# Design review: a nanobody against a Carnobacteriaceae NUDIX protein

## The starting design and how it sits

The target is a NUDIX domain-containing protein from Carnobacteriaceae, possibly one domain of a longer chain. The binder is a 112-residue nanobody. All structures and binding effects described here are computed, and none is measured.

Target sequence: MNVILTNMCMIQDTYTKQVLVQNRVKTWTGLAFPGGHVEPFESMHDSVVREVKEETGLDISDVVLCGVKDYVDKKGNLQVVLCYKTSSFSGELVQNEQEGQVSWMNLEHLTLENTPRGFLDMLPLFLSKKTECHYTLNGEHILY

Starting nanobody: EVQLVESGGGLVQAGGSLRLSCVASGITLSNNAVAWYRQPPGNERDWVATIVDDITLYADSVKGRFTVSRDNAKNTLYLQMNSLEPEDTATYYCWDSRFDIWGQGTLVTVSS

Structure prediction before any mutation:
């Protein structure tokens, strides 16, 4: 069984209260927070900073690991999604057509229809005191 | 088998209130994201509200007037609708993305 580490980061503008989203176009399609794979020999922290820079052009700092989502995928791999949040960013957005367009939006405009399946189930990790979201084989999202 | 059954719709005068219920069977609603949608006559289905755990999200058109809540003991989702307007006339549905299932819907008609 392989373990696959990925990440995503909720970046919030404290002035506007908007969050940065990416319209993902590959395998997990819809509006979600930016992120990607953790590469060998990089820290989990440095990975999320790198992924945000690559996908959005922004430099982020003061990132906080706020939770994890874990599940076994249909190929039998253990998926661990490392969830981060920050309000500390600089630079200008740069669009990335390969990964999907990025934009600021009101969090309340995220719907079950415009987000990837399972994404809204993770929101308590970013917005509440829950620190783990376990996705079961029967489709339940269990929060701890 | 997984089912969602909406109820509580009806005819109500503008300014009035109504509470809709969505009873789930075959699944547990308590932690998962579940939503209310509505379909006005002759129009597309519009998102109304989402609840996930204790987080609630609302469409701008209903914010401040509608409240989504959940009773875990009854496995039931609620939509409290206050200050109803004729533009709220629609068939209301609950939806759970895990199984991509919709209920039969419950009709709300708001008269002036």
């Amino acid at each position: 069984m392989n373990v696959i580490l990925t990440n995503m980061c909720m970046i919030q503008d404290t002035y506007t209260k908007q969050v940065l989203v990416q319209n993902r176009v590959k395998t997990w399609t819809g509006l979600a927070f930016p992120g990607g794979h953790v590469e060998p020999f990089e820290s989990m922290h440095d990975s999320v900073v790198r992924e945000v820079k690559e996908e959005t052009g922004l430099d982020i700092s003061d990132v906080v690991l706020c939770g994890v989502k874990d599940y076994v995928d249909k190929k039998g791999n253990l998926q661990v999604v490392l969830c981060y949040k920050t309000s500390s960013f600089s630079g200008e957005l740069v669009q990335n057509e390969q990964e999907g367009q990025v934009s600021w939006m009101n969090l309340e405009h995220l719907t079950l229809e415009n987000t990837p399946r399972g994404f809204l189930d993770m929101l308590p990790l970013f917005l509440s005191k829950k620190t783990e979201c376990h996705y079961t084989l029967n489709g339940e999202h269990i929060l701890y | 088998e997984v089912q969602l059954v909406e109820s509580g719709g009806g005819l109500v005068q503008a300014g009035g209130s109504l509470r809709l219920s969505c009873v789930a069977s075959g699944i547990t609603l308590s932690n998962n994201a579940v939503a209310w949608y509505r379909q006005p006559p002759g129009n597309e289905r519009d998102w109304v509200a989402t609840i996930v755990d204790d987080i609630t999200l609302y469409a701008d058109s209903v914010k401040g007037r509608f409240t989504v809540s959940r009773d875990n003991a009854k496995n039931t989702l609620y939509l409290q609708m206050n200050s109803l307007e004729p533009e709220d006339t629609a068939t209301y549905y609950c939806w759970d993305s895990r199984f991509d299932i919709w209920g039969q819907g419950t009709l709300v008609t708001v008269s002036s």

Residues are numbered sequentially along each chain, with no antibody numbering scheme.

In CDR2, binder V52, D53 and I55 gather around P124 on a target helix, and D53 forms a salt bridge with target K130. In CDR1, A33 hydrogen-bonds through its backbone to target D121, while N31 and N32 meet the target strand carrying H141 and L143. CDR3 lies across target L112, E113, R117 and G139. The framework also takes part: Y37 rests on target E113, W47 on T111, D60 hydrogen-bonds to H109, and K63 pairs with E108.

Each round makes replacements in the parent sequence, meaning the best design so far, and is compared with it.

## CDR3 and target R117

Round 1 tries D100E, and computed scoring places it above the parent sequence. Binder D100 only grazes target R117, whereas E100 forms a salt bridge with it. The extra methylene probably brings the carboxylate within reach of the arginine. Binder W95 loses its packing on target E113, but D100E is carried forward.

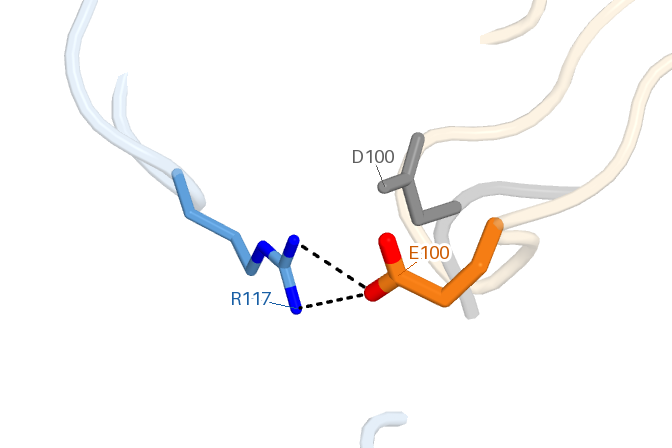
D100E beside target R117, with the old side chain gray, the new one orange and target residues blue. Dashes in these pictures mark polar contacts in a single prediction; the discussion ignores those that don't recur across predictions.

## CDR1 and the neighboring loops

In round 2, the binder bearing A35V/D53M is predicted to underperform the parent sequence by a wide margin. V35 packs against target L112, which alanine hardly reached. M53 keeps the packing on target P124, K130 and L143 but cannot form the salt bridge to K130, and binder D54 loses its hydrogen bond to target S128. These polar losses may outweigh the added packing, though neither replacement is tested alone.

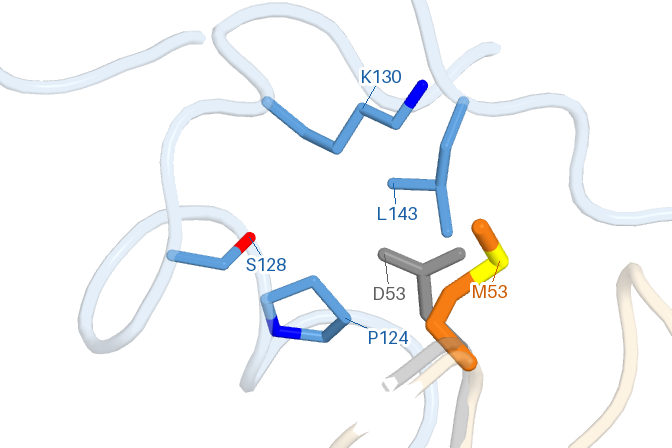
D53M with target P124, S128, K130 and L143.

After V34K/S97D in round 3, the modelled interface is plausibly more stable. Position 34 makes no lasting target contact as either residue. D97 turns the serine's marginal contacts into packing on target L112 and a backbone hydrogen bond to R117, despite sitting near the like charge of target D121. Elsewhere, binder N32 gains a hydrogen bond to target H141, V52 reaches L120 and R98 reaches E140, while W95 leaves L112. The loops may be better seated, but the credit belongs to the pair, and both are kept.

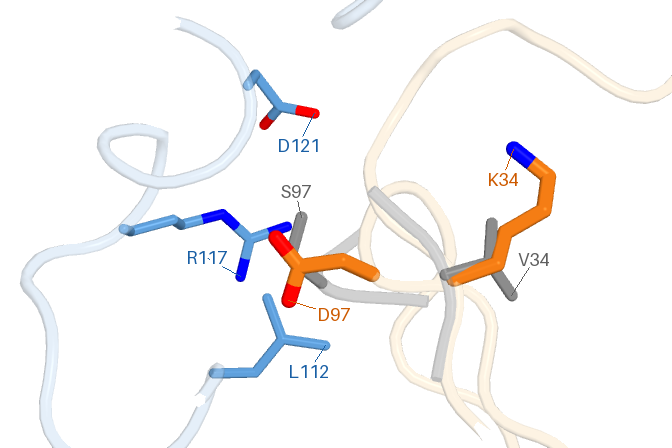
V34K/S97D with target L112, R117 and D121.

In round 4, the A33F/D97T form is predicted to perform far worse against the target than the parent sequence. No reliable pose emerges, so the new contacts are unknown. In the parent, the backbones of A33 and D97 bond to target D121 and R117 respectively. Such close approaches may leave little room for a phenyl ring or a branched threonine.

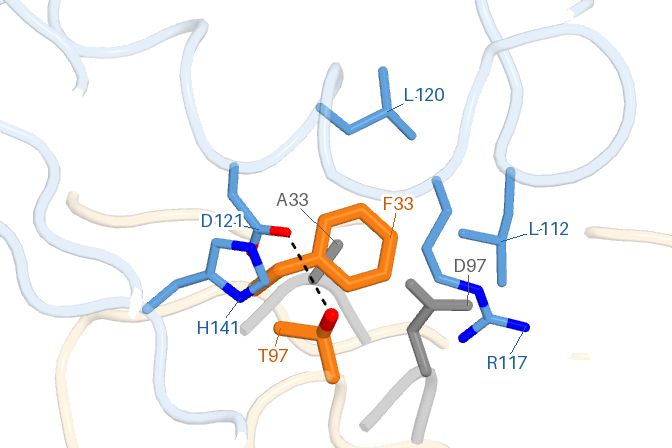
A33F/D97T with target L112, R117, L120, D121 and H141.

Round 5 brings I55M/R98L, whose computed effect on binding is strongly unfavorable. M55 adds target L123 to the isoleucine's contacts with P124 and L127. L98 retains packing on target G139 but gives up the arginine's salt bridge to E140 and hydrogen bond to the N138 backbone. The bond from binder D54 to target S128 also disappears. A nonpolar side chain may suit this polar strand edge poorly, although M55 could share the blame.

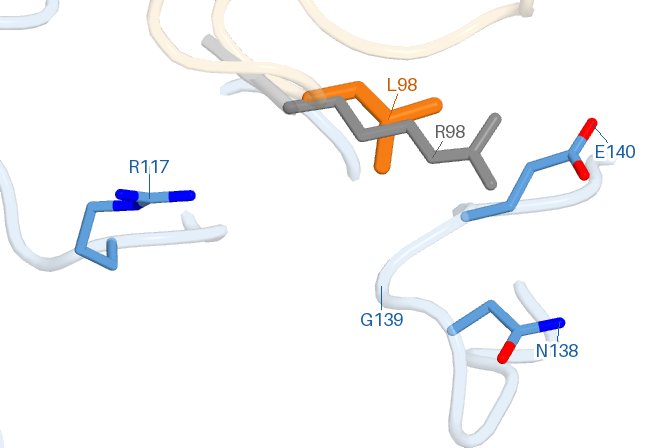
R98L with target R117, N138, G139 and E140.

Computed scoring puts round 6, N31K/N32I, far below the parent sequence. K31 places a positive charge near target K130, where the asparagine only brushed D121 and H141. I32 packs on target D121 and H141, but the asparagine's hydrogen bonds to G139 and H141 are gone. Binder D53 and D54 also lose their links to target K130 and S128. Repulsion and lost hydrogen bonding are both plausible causes.

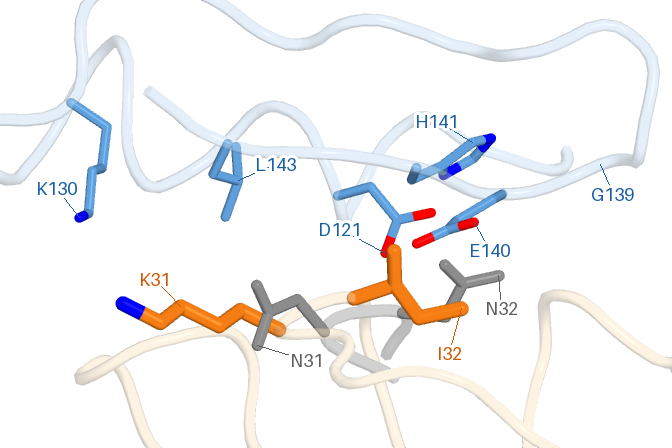
N31K/N32I with target D121, K130, G139, E140, H141 and L143.

## CDR2 and the target helices

The binder bearing V52P, in round 7, is expected to fall far short of the parent sequence. V52 packs on target L120, D121 and P124, while the proline variant cannot be placed with confidence. Proline restricts the backbone and lacks valine's branched shape, so it may disturb both the loop and its fit.

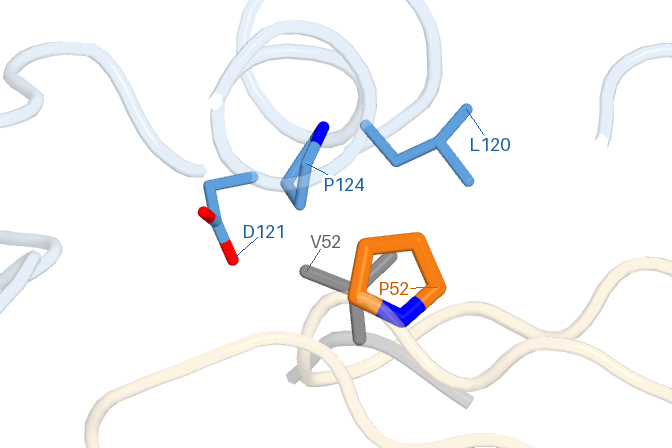
V52P with target L120, D121 and P124.

With L57A in round 8, the predicted interface is much less stable. Alanine still touches target E108, as leucine did, so the local contacts explain little. Further away, the links from binder D53 to target K130 and from D54 to S128 both break. Leucine may help hold CDR2 in position.

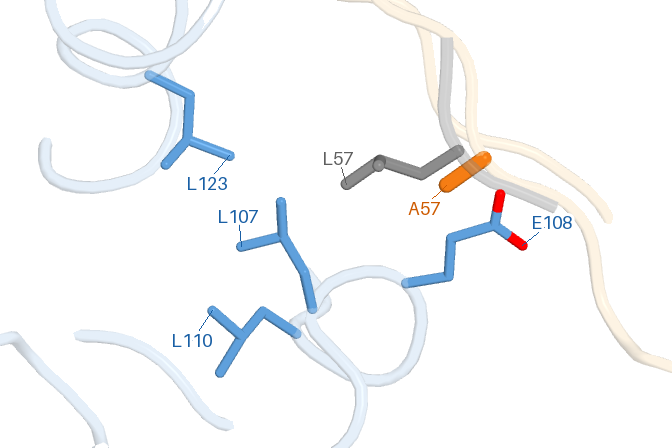
L57A with target L107, E108, L110 and L123.

In round 9, the A33S/V52L form is predicted to do far worse than the parent sequence. The pose is too uncertain to show what becomes of A33's bond to target D121 or V52's packing beside it. Both replacements enlarge residues that lie against the same helix, so crowding is a reasonable guess.

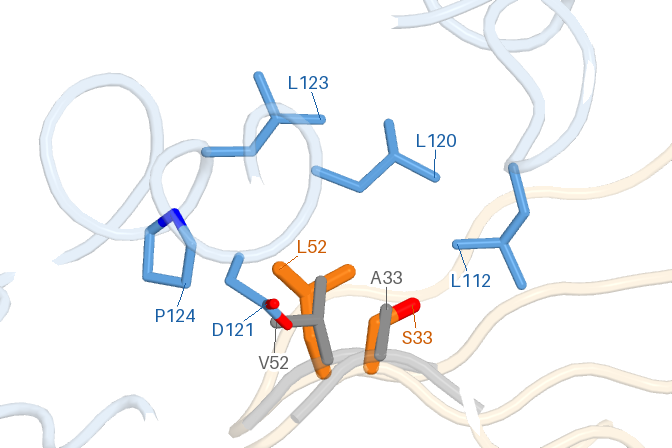
A33S/V52L with target L112, L120, D121, L123 and P124.

## The edges of the interface

Round 10 tries I55V/R98N, and the predicted effect on binding is favorable. The smaller V55 preserves packing on target P124 and L127. N98 gives up the bonds to target N138 and E140, but still packs on E140 and hydrogen-bonds to the H141 backbone. Binder N32 loses a hydrogen bond to H141. Read alongside round 5, this suggests that hydrogen bonding to the strand matters more at position 98 than positive charge, though position 55 changes in both rounds. Both replacements join the parent sequence.

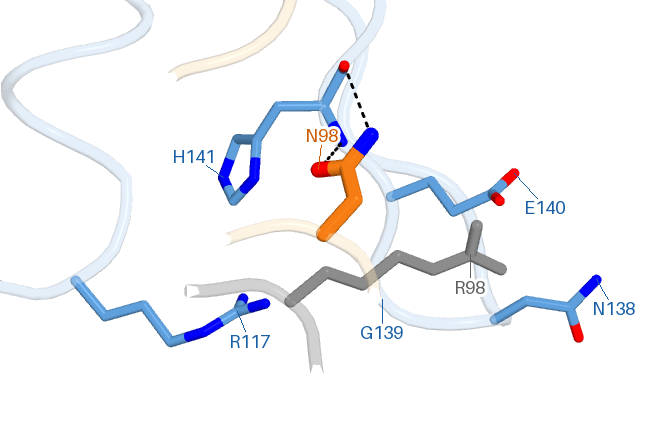
R98N with target R117, N138, G139, E140 and H141.

In round 11, computed scoring places L57K/F99T far below the parent sequence. Leucine's packing on target E108 expands, with lysine, to L110 and L123, along with hydrogen bonds to the backbones of L107, E108 and L110. T99 loses the phenylalanine's packing on target E140. That loss, or the cost of partly burying a lysine, may exceed the value of the new bonds.

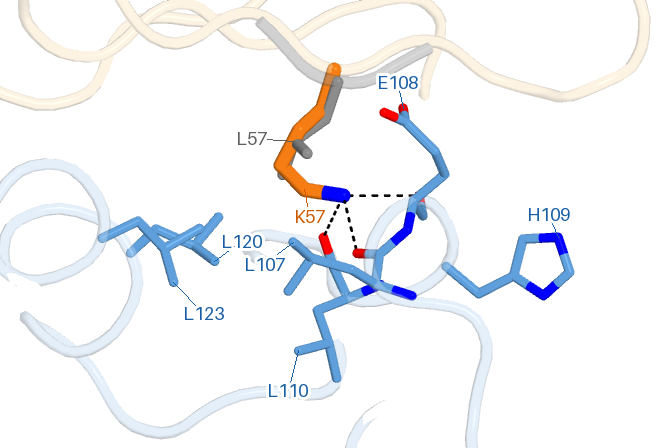
L57K with target L107, E108, H109, L110, L120 and L123.

The binder bearing D53E/L57Q, in round 12, is predicted to underperform the parent sequence badly. Q57 stays on target E108 and adds hydrogen bonds to the L107 and L110 backbones. E53 still packs on target P124 and K130 but loses the salt bridge despite keeping its charge. The extra length may misplace the carboxylate, and added polar bonds at 57 again fail to rescue a pair.

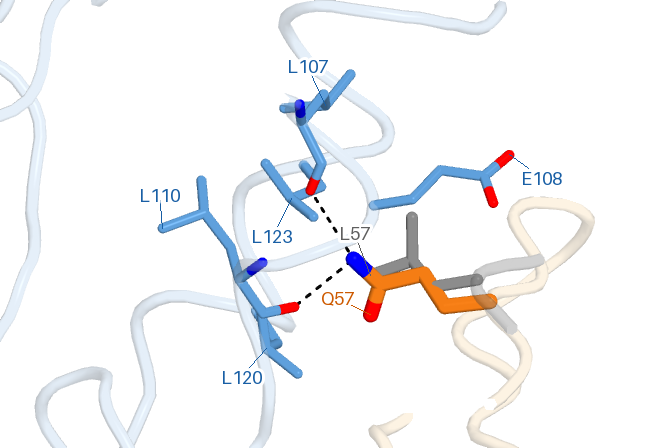
L57Q with target L107, E108, L110, L120 and L123.

After N31L/T50I in round 13, the modelled interface is far less stable. In the current parent, N31 both packs on target L143 and hydrogen-bonds to its backbone, and leucine keeps only the packing. I50 packs on target T111 and L120, where threonine merely skimmed L120, but binder D53 loses its salt bridge to K130. As in round 2, extra hydrophobic contact seems a poor exchange for polar bonds.

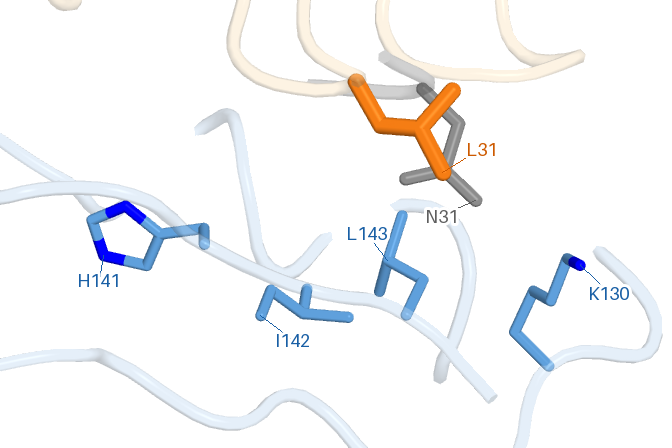
N31L with target K130, H141, I142 and L143.

## CDR2 around target P124

In round 14, the V52P/N98M form is expected to perform far worse than the parent sequence. It yields no dependable pose. Methionine lacks the side-chain amide that N98 offers to the target's H141 backbone, but V52P had the same outcome alone, so little is learned about M98.

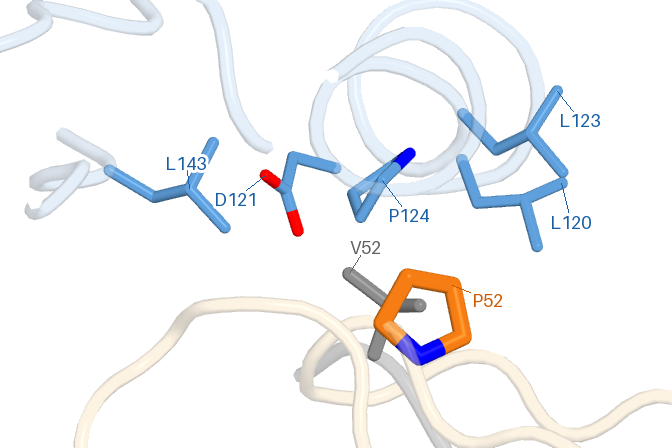
V52P with target L120, D121, L123, P124 and L143.

Round 15 tries V52R/D53T, with a strongly unfavorable predicted effect on binding. The binder's placement is again uncertain. Arginine puts a long, charged chain where valine packed against the target helix, and threonine removes the charge that paired with target K130. Either could be responsible.

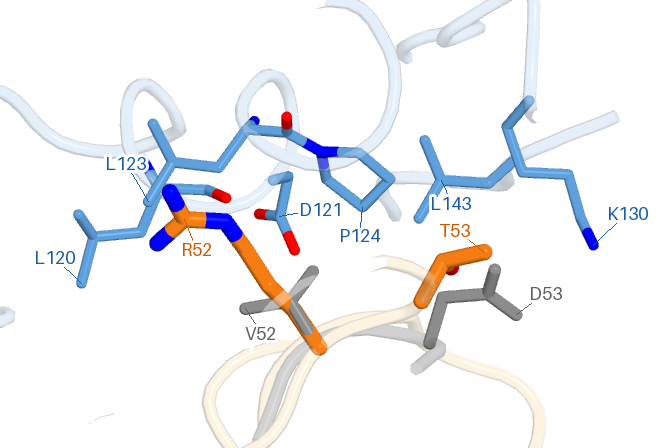
V52R/D53T, laid onto the earlier design's pose, with target L120, D121, L123, P124, K130 and L143.

Computed scoring of V52M, in round 16, places it far below the parent sequence, with no trustworthy pose. Methionine is hydrophobic and is the only replacement here, so nonpolar character is evidently not enough. Together with the proline, leucine and arginine variants, this suggests that the site on target L120, D121 and P124 needs valine's compact shape.

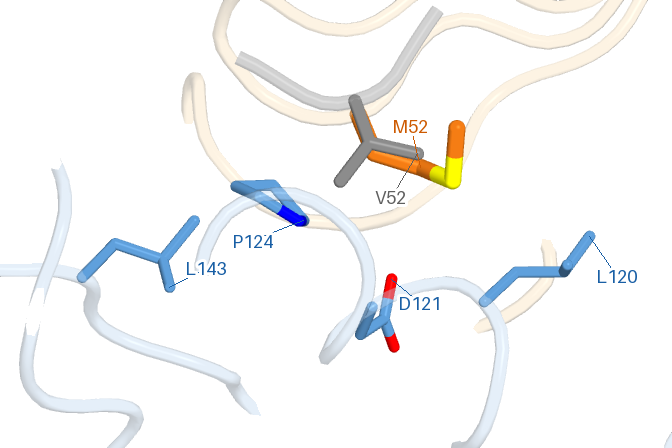
V52M with target L120, D121, P124 and L143.

## What this target wants from a binder

The best design comes from round 10 and carries V34K/I55V/S97D/R98N/D100E. Its modelled interface is confident, and it is predicted to bind far better than the starting design.

Final nanobody: EVQLVESGGGLVQAGGSLRLSCVASGITLSNNAKAWYRQPPGNERDWVATIVDDVTLYADSVKGRFTVSRDNAKNTLYLQMNSLEPEDTATYYCWDDNFEIWGQGTLVTVSS

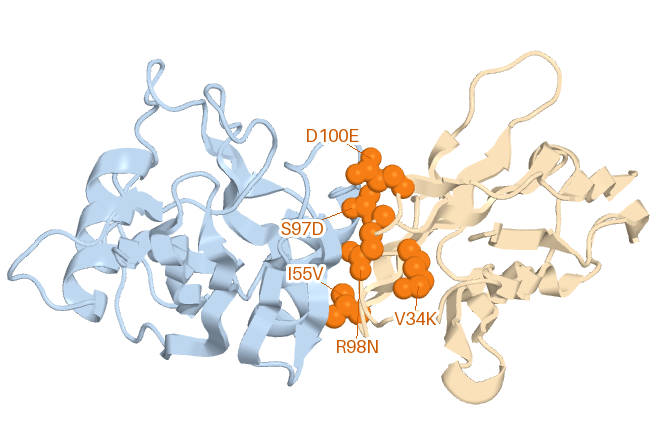
The final complex, with the target pale blue, the binder pale orange and side chains that differ from the start as orange spheres.

The predictions favor compact side chains against the target's L120 to L127 helix: V52 above all, with A33 and V55 nearby. They also favor leucine at 57, beside target E108. Around these sit acids of suitable length, with D53 reaching target K130, D54 reaching S128 and E100 reaching R117. Binder N31 and N98 hydrogen-bond to the target backbone at L143 and H141, while D97 and F99 rest on L112 and E140. Framework Y37, W47, D60 and K63 also contact the target but are never varied.

The clearest things to avoid are proline or a longer chain at 52 and alanine at 57. Paired replacements argue more tentatively against bulk at 33, positive charge near target K130, and hydrophobic residues in place of the polar ones at 31, 32, 53 and 98. Added contacts do not by themselves predict a better design, especially when the links to target K130 or S128 are lost.